Nanobody variants against a bacterial nucleotidyltransferase substrate binding protein-like protein

The target was a bacterial protein of the nucleotidyltransferase substrate binding protein-like group. Its site was mostly helical, with a nonpolar patch bordered by charged and polar side chains and a short stretch of loop.

Target sequence: MYDLSLLKEKLQQINDALSRIEKRSSAVKAPADFMKTDANQDKLDAIAMLLIAIGESFKKIDKETEGSFLKKYPEIDWKGVIGVRHVLAHDYFDIDVEEIYKICKQDIPVLRKVISRMLSEMK

Starting nanobody: QVQLVETGGGLVQPGGSLRLSCTASGFTISNYVMNWVRQAPGKGLEWLSSIGGEFNLKLYADSVKGRFTISRDNAKNTLYLQMNSLQPDDTAVYFCAKNESMDVNDEELYWGQGTQVTVSS

A model of the two together, with the target as the first chain:
Amino acid sequence: MYDLSLLKEKLQQINDALSRIEKRSSAVKAPADFMKTDANQDKLDAIAMLLIAIGESFKKIDKETEGSFLKKYPEIDWKGVIGVRHVLAHDYFDIDVEEIYKICKQDIPVLRKVISRMLSEMK
Amino acid sequence: QVQLVETGGGLVQPGGSLRLSCTASGFTISNYVMNWVRQAPGKGLEWLSSIGGEFNLKLYADSVKGRFTISRDNAKNTLYLQMNSLQPDDTAVYFCAKNESMDVNDEELYWGQGTQVTVSS
């Protein structure tokens, strides 16, 4: 039996990380924009680190809840989310900027909605 | 040149099943959010389902949740809608639609021609 208070705290931390990703990607309009300036490359690096942290946090949630919590939200491919670290960190200098851009523009908004629903359903 | 071609519509009895296909050309389907939308006779457009993102996120309207399944085959550049437990209220023209932008918040859509689904005895 998992601690709901601790789970809620982890979900709030994930929500904050998602907000920081959206903020950093808000002005980026194409994948190539990440590479145009040093400032945008810094944003790309920060987003990659936040994605890794989010994936690891969901991995811990899934383990601590013995798979019973995340399965309630099947609209998300949690295996993909948890495994994002492997894609992003596989080759230190071969980060797929197009994948990160797609995640920022297509996945992050949906994840935020799901996290908000998780939090609202826990009181 | 972007093209979306829907196939698989037809006449089916209540309780039956159909699988719709949407073959895309001129773009790579896995880079965009893809949608199924329908228009019943004399009614407006009803969004049914979307698939997209790196995590293959799948969203459904409440009216079809549990009965319809969206999927895609990226190697064939093809979007699918498996429709089970069909009822007369599901009679409509079904459209495949591509978000015009990779950004999901840009809600403009590019539409296919549509395929007719008729559920009747």

All complexes were modeled, so both the structures and the binding outcomes were predictions rather than measurements.

At the start, the binder's CDR2 loop placed Phe55 against target Gly80, Val81, Val84 and Ile103. CDR1 reached target Lys102 and Gln106, while CDR3 lay along the helix from target Tyr101 to Pro109. Each candidate was made by mutating the incumbent, the best nanobody so far, and was compared with it.

Leu57→Ile changed a CDR2 residue that rested on target Ile76, Asp107 and Val110. The calculation strongly favored it, and it became the incumbent. Isoleucine touched target Asp107 and Val110 and gained no partner, so the contacts did not explain the result. Its branching near the backbone may have suited the local conformation.

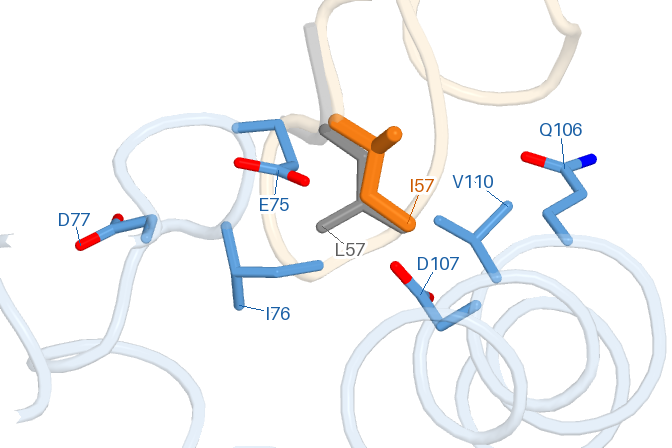
Leu57→Ile, with the old side chain in gray, the new one in orange, and target residues including Ile76, Asp107 and Val110 in blue. Here and below, any dashes link polar atoms that lie close in one sampled model; the description keeps to bonds found in a majority of the models.

Phe55→Leu replaced the ring on the nonpolar patch, at a position whose backbone hydrogen-bonded to target Asp77 and Asp107. This candidate was strongly disfavored. Leucine still reached target Val81, Ile103 and Asp107 but lost Gly80, Val84 and the Asp77 bond, suggesting that it covered too little of the patch.

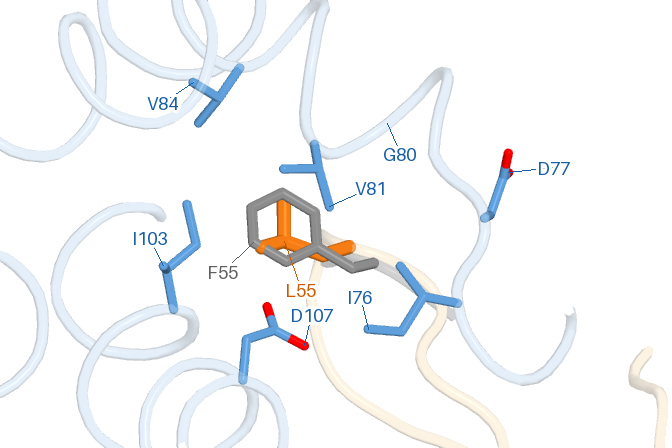
Phe55→Leu beside target Gly80, Val81, Val84 and Ile103.

Glu54→Ala + Phe55→Leu paired the same mutation with one at its CDR2 neighbor. Glu54 had touched target Val87 and Ile103 and formed a salt bridge with Lys102, but lay near the like charge of Glu99. The calculation disfavored the pair. Alanine kept target Ile103, and leucine again missed Gly80, though it reached Val84. The setback was smaller than with leucine alone, hinting that removing the glutamate helped.

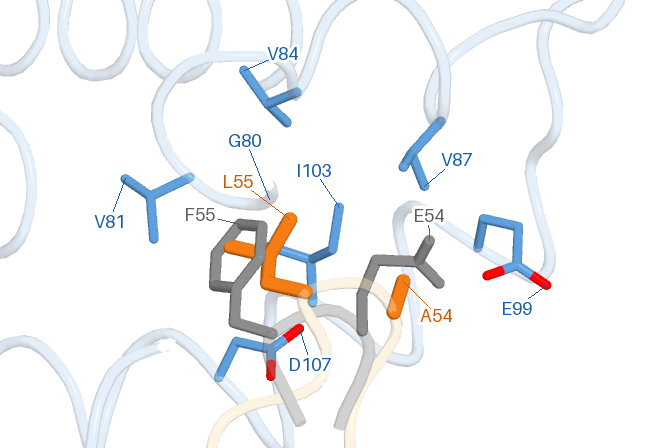
Glu54→Ala + Phe55→Leu with target Val81, Val84, Glu99 and Ile103.

Glu54→Ser altered only that glutamate, between target Glu99 and Lys102. It was favored and carried forward. Serine gave up the salt bridge, stayed against target Ile103 and hydrogen-bonded to Glu99. Trading charge repulsion for a hydrogen bond probably outweighed the lost ion pair.

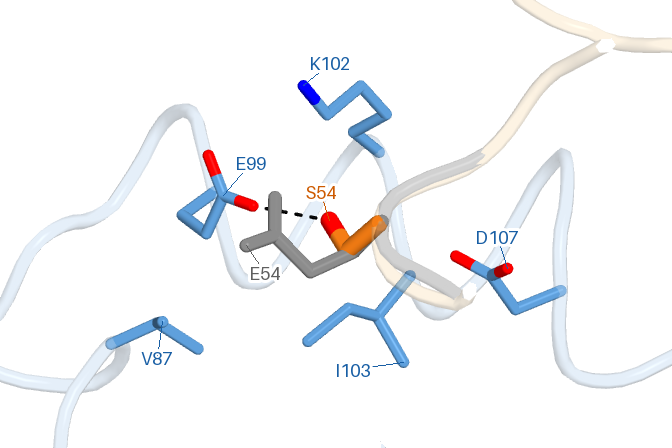
Glu54→Ser near target Glu99, Lys102 and Ile103.

Gly53→Ser + Asn56→Glu fell within CDR2. The glycine backbone had bonded to target Gln106, while the asparagine only grazed Glu75, Asp77 and Asp107. The calculation strongly disfavored this candidate. Ser53 added a hydrogen bond to target Gln106, but Glu56 sat near the negative target Asp77, and binder Ser54 lost its backbone bond to target Asp107. Repulsion, a shifted loop or both could have been responsible.

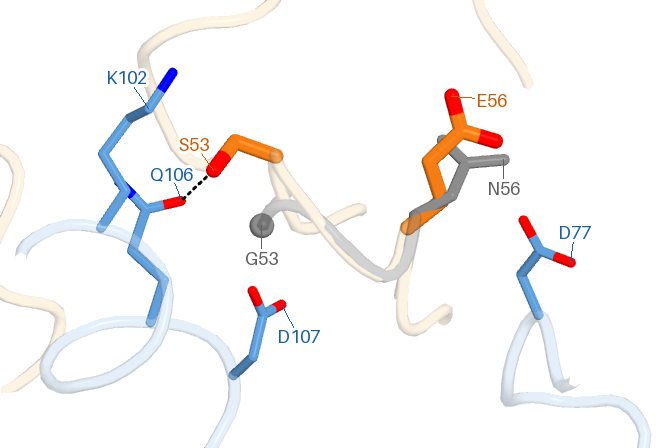
Gly53→Ser + Asn56→Glu with target Asp77, Gln106 and Asp107.

Phe55→Tyr added a hydroxyl to the ring lying on target Gly80, Val81, Val84 and Ile103. It was strongly disfavored. Tyrosine kept the same partners, and although binder Met102 slipped off target Lys102, the contacts offered little explanation. One plausible cost was burying a polar group in nonpolar surroundings.

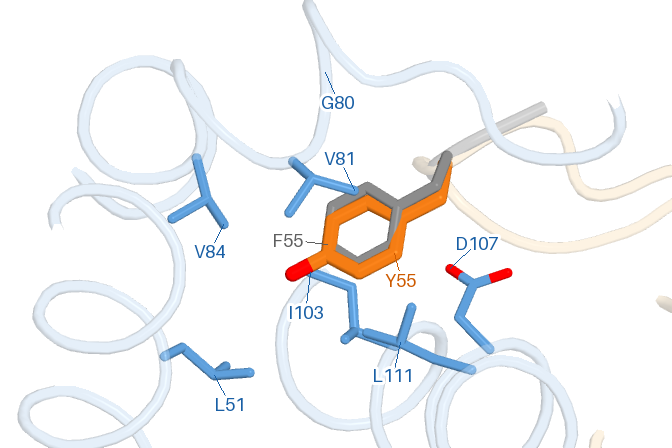
Phe55→Tyr among target Leu51, Val81, Val84 and Leu111.

Phe55→Leu + Asn56→Thr changed both the ring on the patch and the asparagine that skimmed the target loop. The calculation strongly disfavored the combination. Leucine retained only target Val81 and Asp107, and threonine made little contact. The result resembled that of leucine alone, so poorer packing was the likely cause.

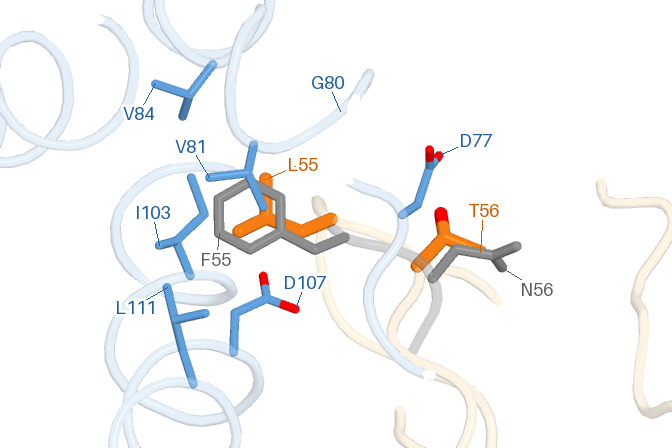
Phe55→Leu + Asn56→Thr near target Asp77, Val81 and Asp107.

Gly53→Ile + Lys58→Gln replaced CDR2 residues whose backbones bonded to target Gln106 and Glu75, respectively. This pair was strongly disfavored, and the nanobody could not be placed reliably on the target. A branched side chain may not have fitted where glycine had been, but neither mutation was tested alone.

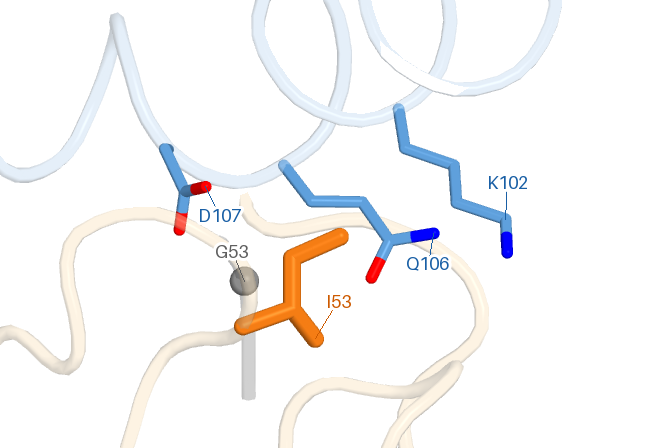
Gly53→Ile with target Lys102, Gln106 and Asp107.

Phe55→Asn put a small amide in place of the ring that covered target Val81, Val84 and Ile103. The calculation strongly disfavored it and gave no dependable binding arrangement. Asparagine was presumably too short and too polar for the patch.

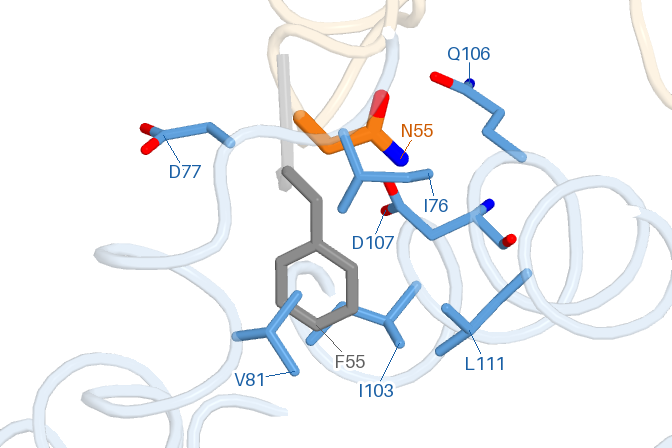
Phe55→Asn, overlaid on the earlier design's pose, with target Val81, Ile103 and Asp107.

Asn31→Ser + Gly52→Leu spanned CDR1 and CDR2. The asparagine backbone had bonded to target Gln106, and the glycine had scarcely reached Gln106 and Asp107. Favored by the calculation, this candidate became the incumbent. Ser31 preserved the backbone bond, while Leu52 settled against target Gln106. The added packing was a plausible reason, though the two mutations' contributions were not separated.

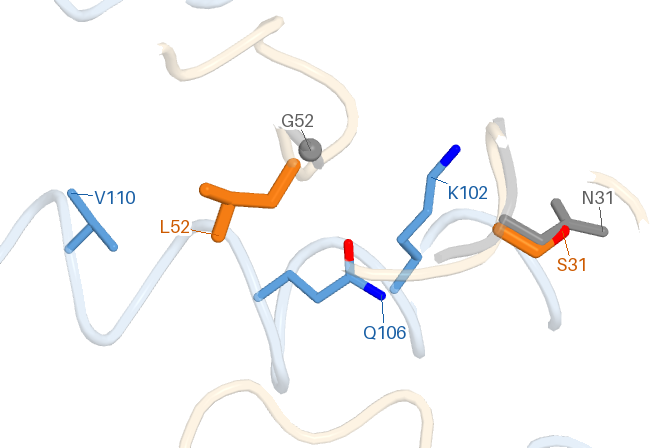
Asn31→Ser + Gly52→Leu beside target Lys102, Gln106 and Val110.

Ser54→Tyr + Met102→Lys changed the serine bonded to target Glu99 and a CDR3 methionine lying on target Tyr101 and Lys102. The pair was disfavored. The new lysine formed a salt bridge with target Glu98 but lost contact with target Lys102. Tyrosine touched target Glu99 without hydrogen-bonding to it, and binder Phe55 lost its bond to target Asp77. These losses apparently outweighed the salt bridge, with either mutation possibly at fault.

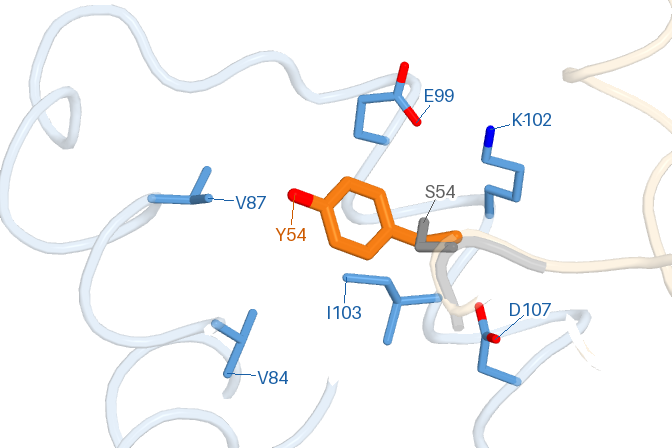
Ser54→Tyr near target Glu99, Lys102 and Ile103.

Ser54→Trp enlarged the same serine, next to target Glu99 and Ile103. The calculation disfavored it. Tryptophan spread onto target Val84, Val87 and Lys102, but the Glu99 hydrogen bond disappeared and binder Phe55 came off target Ile103. The bulky ring seemed to gain contact at its neighbor's expense.

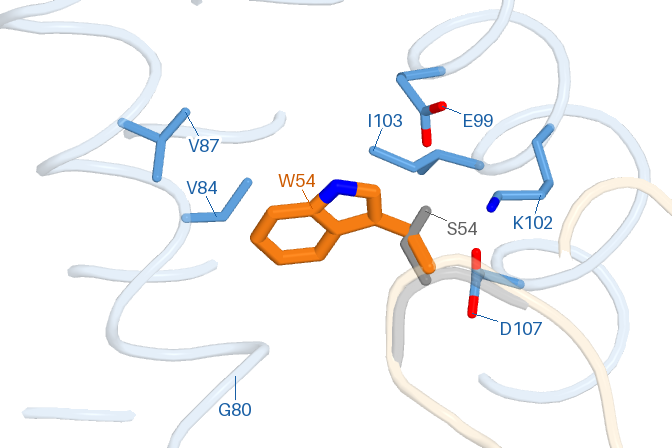
Ser54→Trp with target Val84, Val87, Glu99 and Ile103.

Leu52→Trp + Phe55→Tyr altered the leucine on target Gln106 and the ring on the nonpolar patch. This candidate was strongly disfavored. Tryptophan bonded to the backbone of target Gln106 and reached Val110, while tyrosine lost Ile103 and the bonds to Asp77 and Asp107. Binder Ser30, Val33 and Asp103 also lost contacts, suggesting a displaced interface. Tyrosine had already been costly alone, so the tryptophan's effect remained unclear.

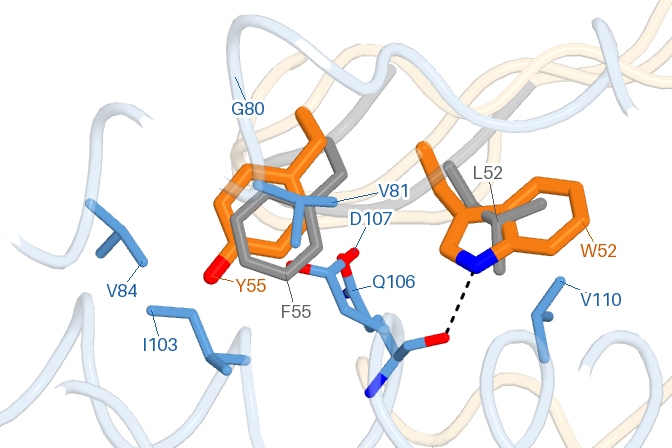
Leu52→Trp + Phe55→Tyr among target Val81, Ile103, Gln106 and Val110.

Ser31→Arg + Phe55→Met replaced the CDR1 serine whose backbone bonded to target Gln106, along with the ring on the patch. The calculation disfavored the pair. Arginine kept the backbone bond. Methionine touched target Val81, Val84, Asp107 and Leu111 but lost Gly80, Ile103 and the Asp77 bond, so a flexible nonpolar chain was probably only a partial substitute for the ring.

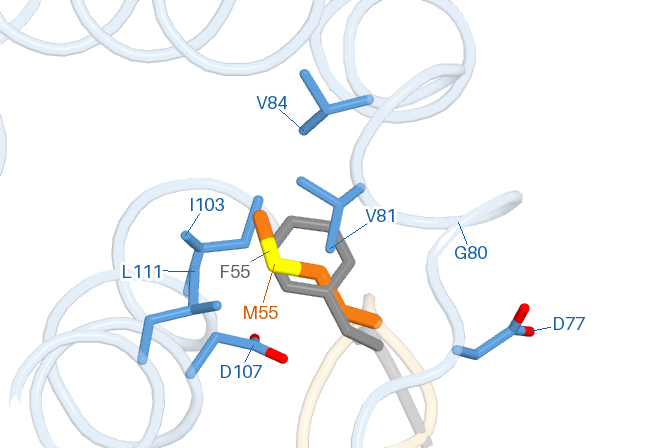
Phe55→Met beside target Val81, Val84, Ile103 and Leu111.

Phe55→His exchanged the ring on target Gly80, Val81, Val84 and Ile103 for a smaller, more polar one. It was strongly disfavored, and no trustworthy model of the complex emerged. A flat ring alone was apparently insufficient for this patch.

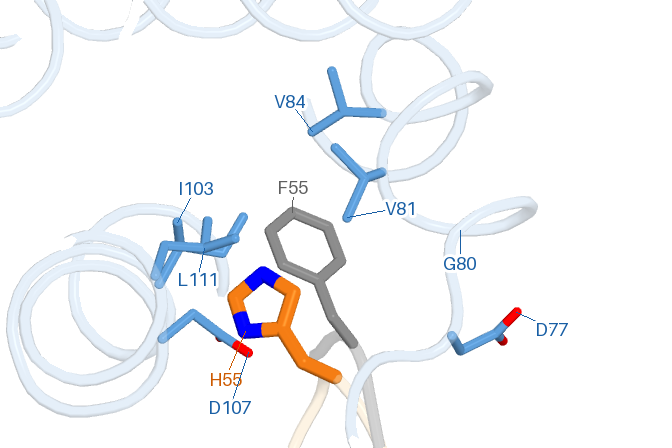
Phe55→His, overlaid on the earlier design's pose, with target Gly80, Val81, Val84 and Ile103.

Ser31→His + Tyr32→Gln changed adjacent CDR1 residues, the first bonded through its backbone to target Gln106 and the second just brushing it. The calculation disfavored this candidate. Both contacts persisted, but binder Asp103 in CDR3 no longer rested on target Lys105. The local contacts did not explain the outcome, though an indirect effect on CDR3 was possible.

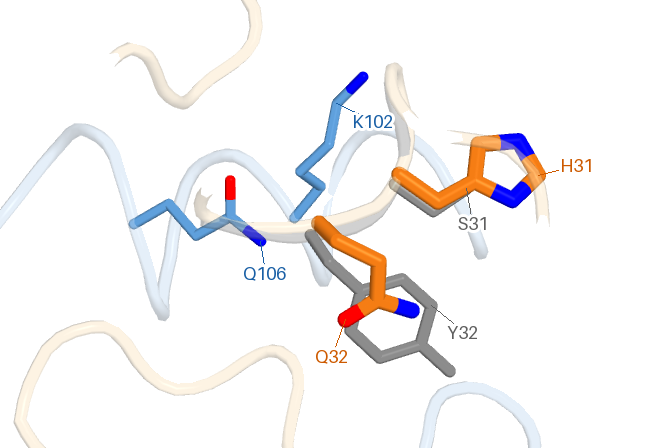
Ser31→His + Tyr32→Gln near target Lys102 and Gln106.

The best design overall carried Asn31→Ser + Gly52→Leu + Glu54→Ser + Leu57→Ile. The calculation strongly favored it over the start, and its interface was modeled with confidence.

Final nanobody: QVQLVETGGGLVQPGGSLRLSCTASGFTISSYVMNWVRQAPGKGLEWLSSILGSFNIKLYADSVKGRFTISRDNAKNTLYLQMNSLQPDDTAVYFCAKNESMDVNDEELYWGQGTQVTVSS

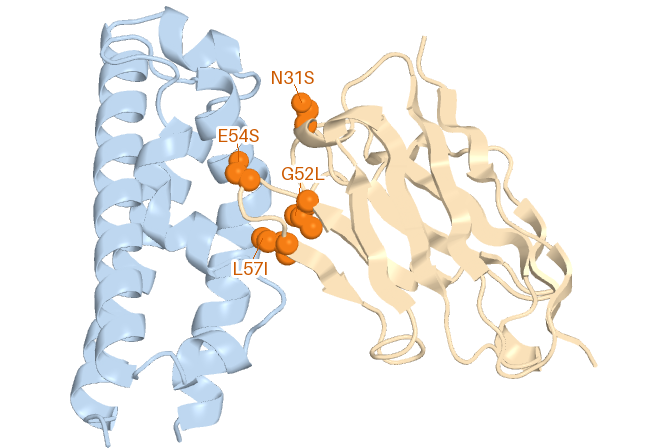
The whole final complex, with the target in pale blue, the binder in pale orange and the side chains that differ from the start as orange spheres.

The predictions favored a binder built around CDR2, with phenylalanine at position 55 covering target Gly80, Val81, Val84 and Ile103. Every candidate that replaced it was disfavored. Beside it, they preferred a small, neutral serine at 54 that could bond to target Glu99, and isoleucine over leucine at 57, against target Val110. Leucine at 52, on target Gln106, was favored together with serine at 31. Glycine at 53 appeared worth keeping, although it was only ever changed alongside another residue.

The preferred models also retained backbone hydrogen bonds to target Glu75, Asp77, Lys102, Lys105, Gln106 and Asp107, with binder Met102, Asp103 and Val104 lying along the helix. The predictions argued against polar or aliphatic replacements at binder position 55, acidic or bulky side chains at 54 and, less certainly, a negative charge at 56 near target Asp77. Extra contacts did not pay when they came with a disturbance of the packing or backbone bonds around binder Phe55.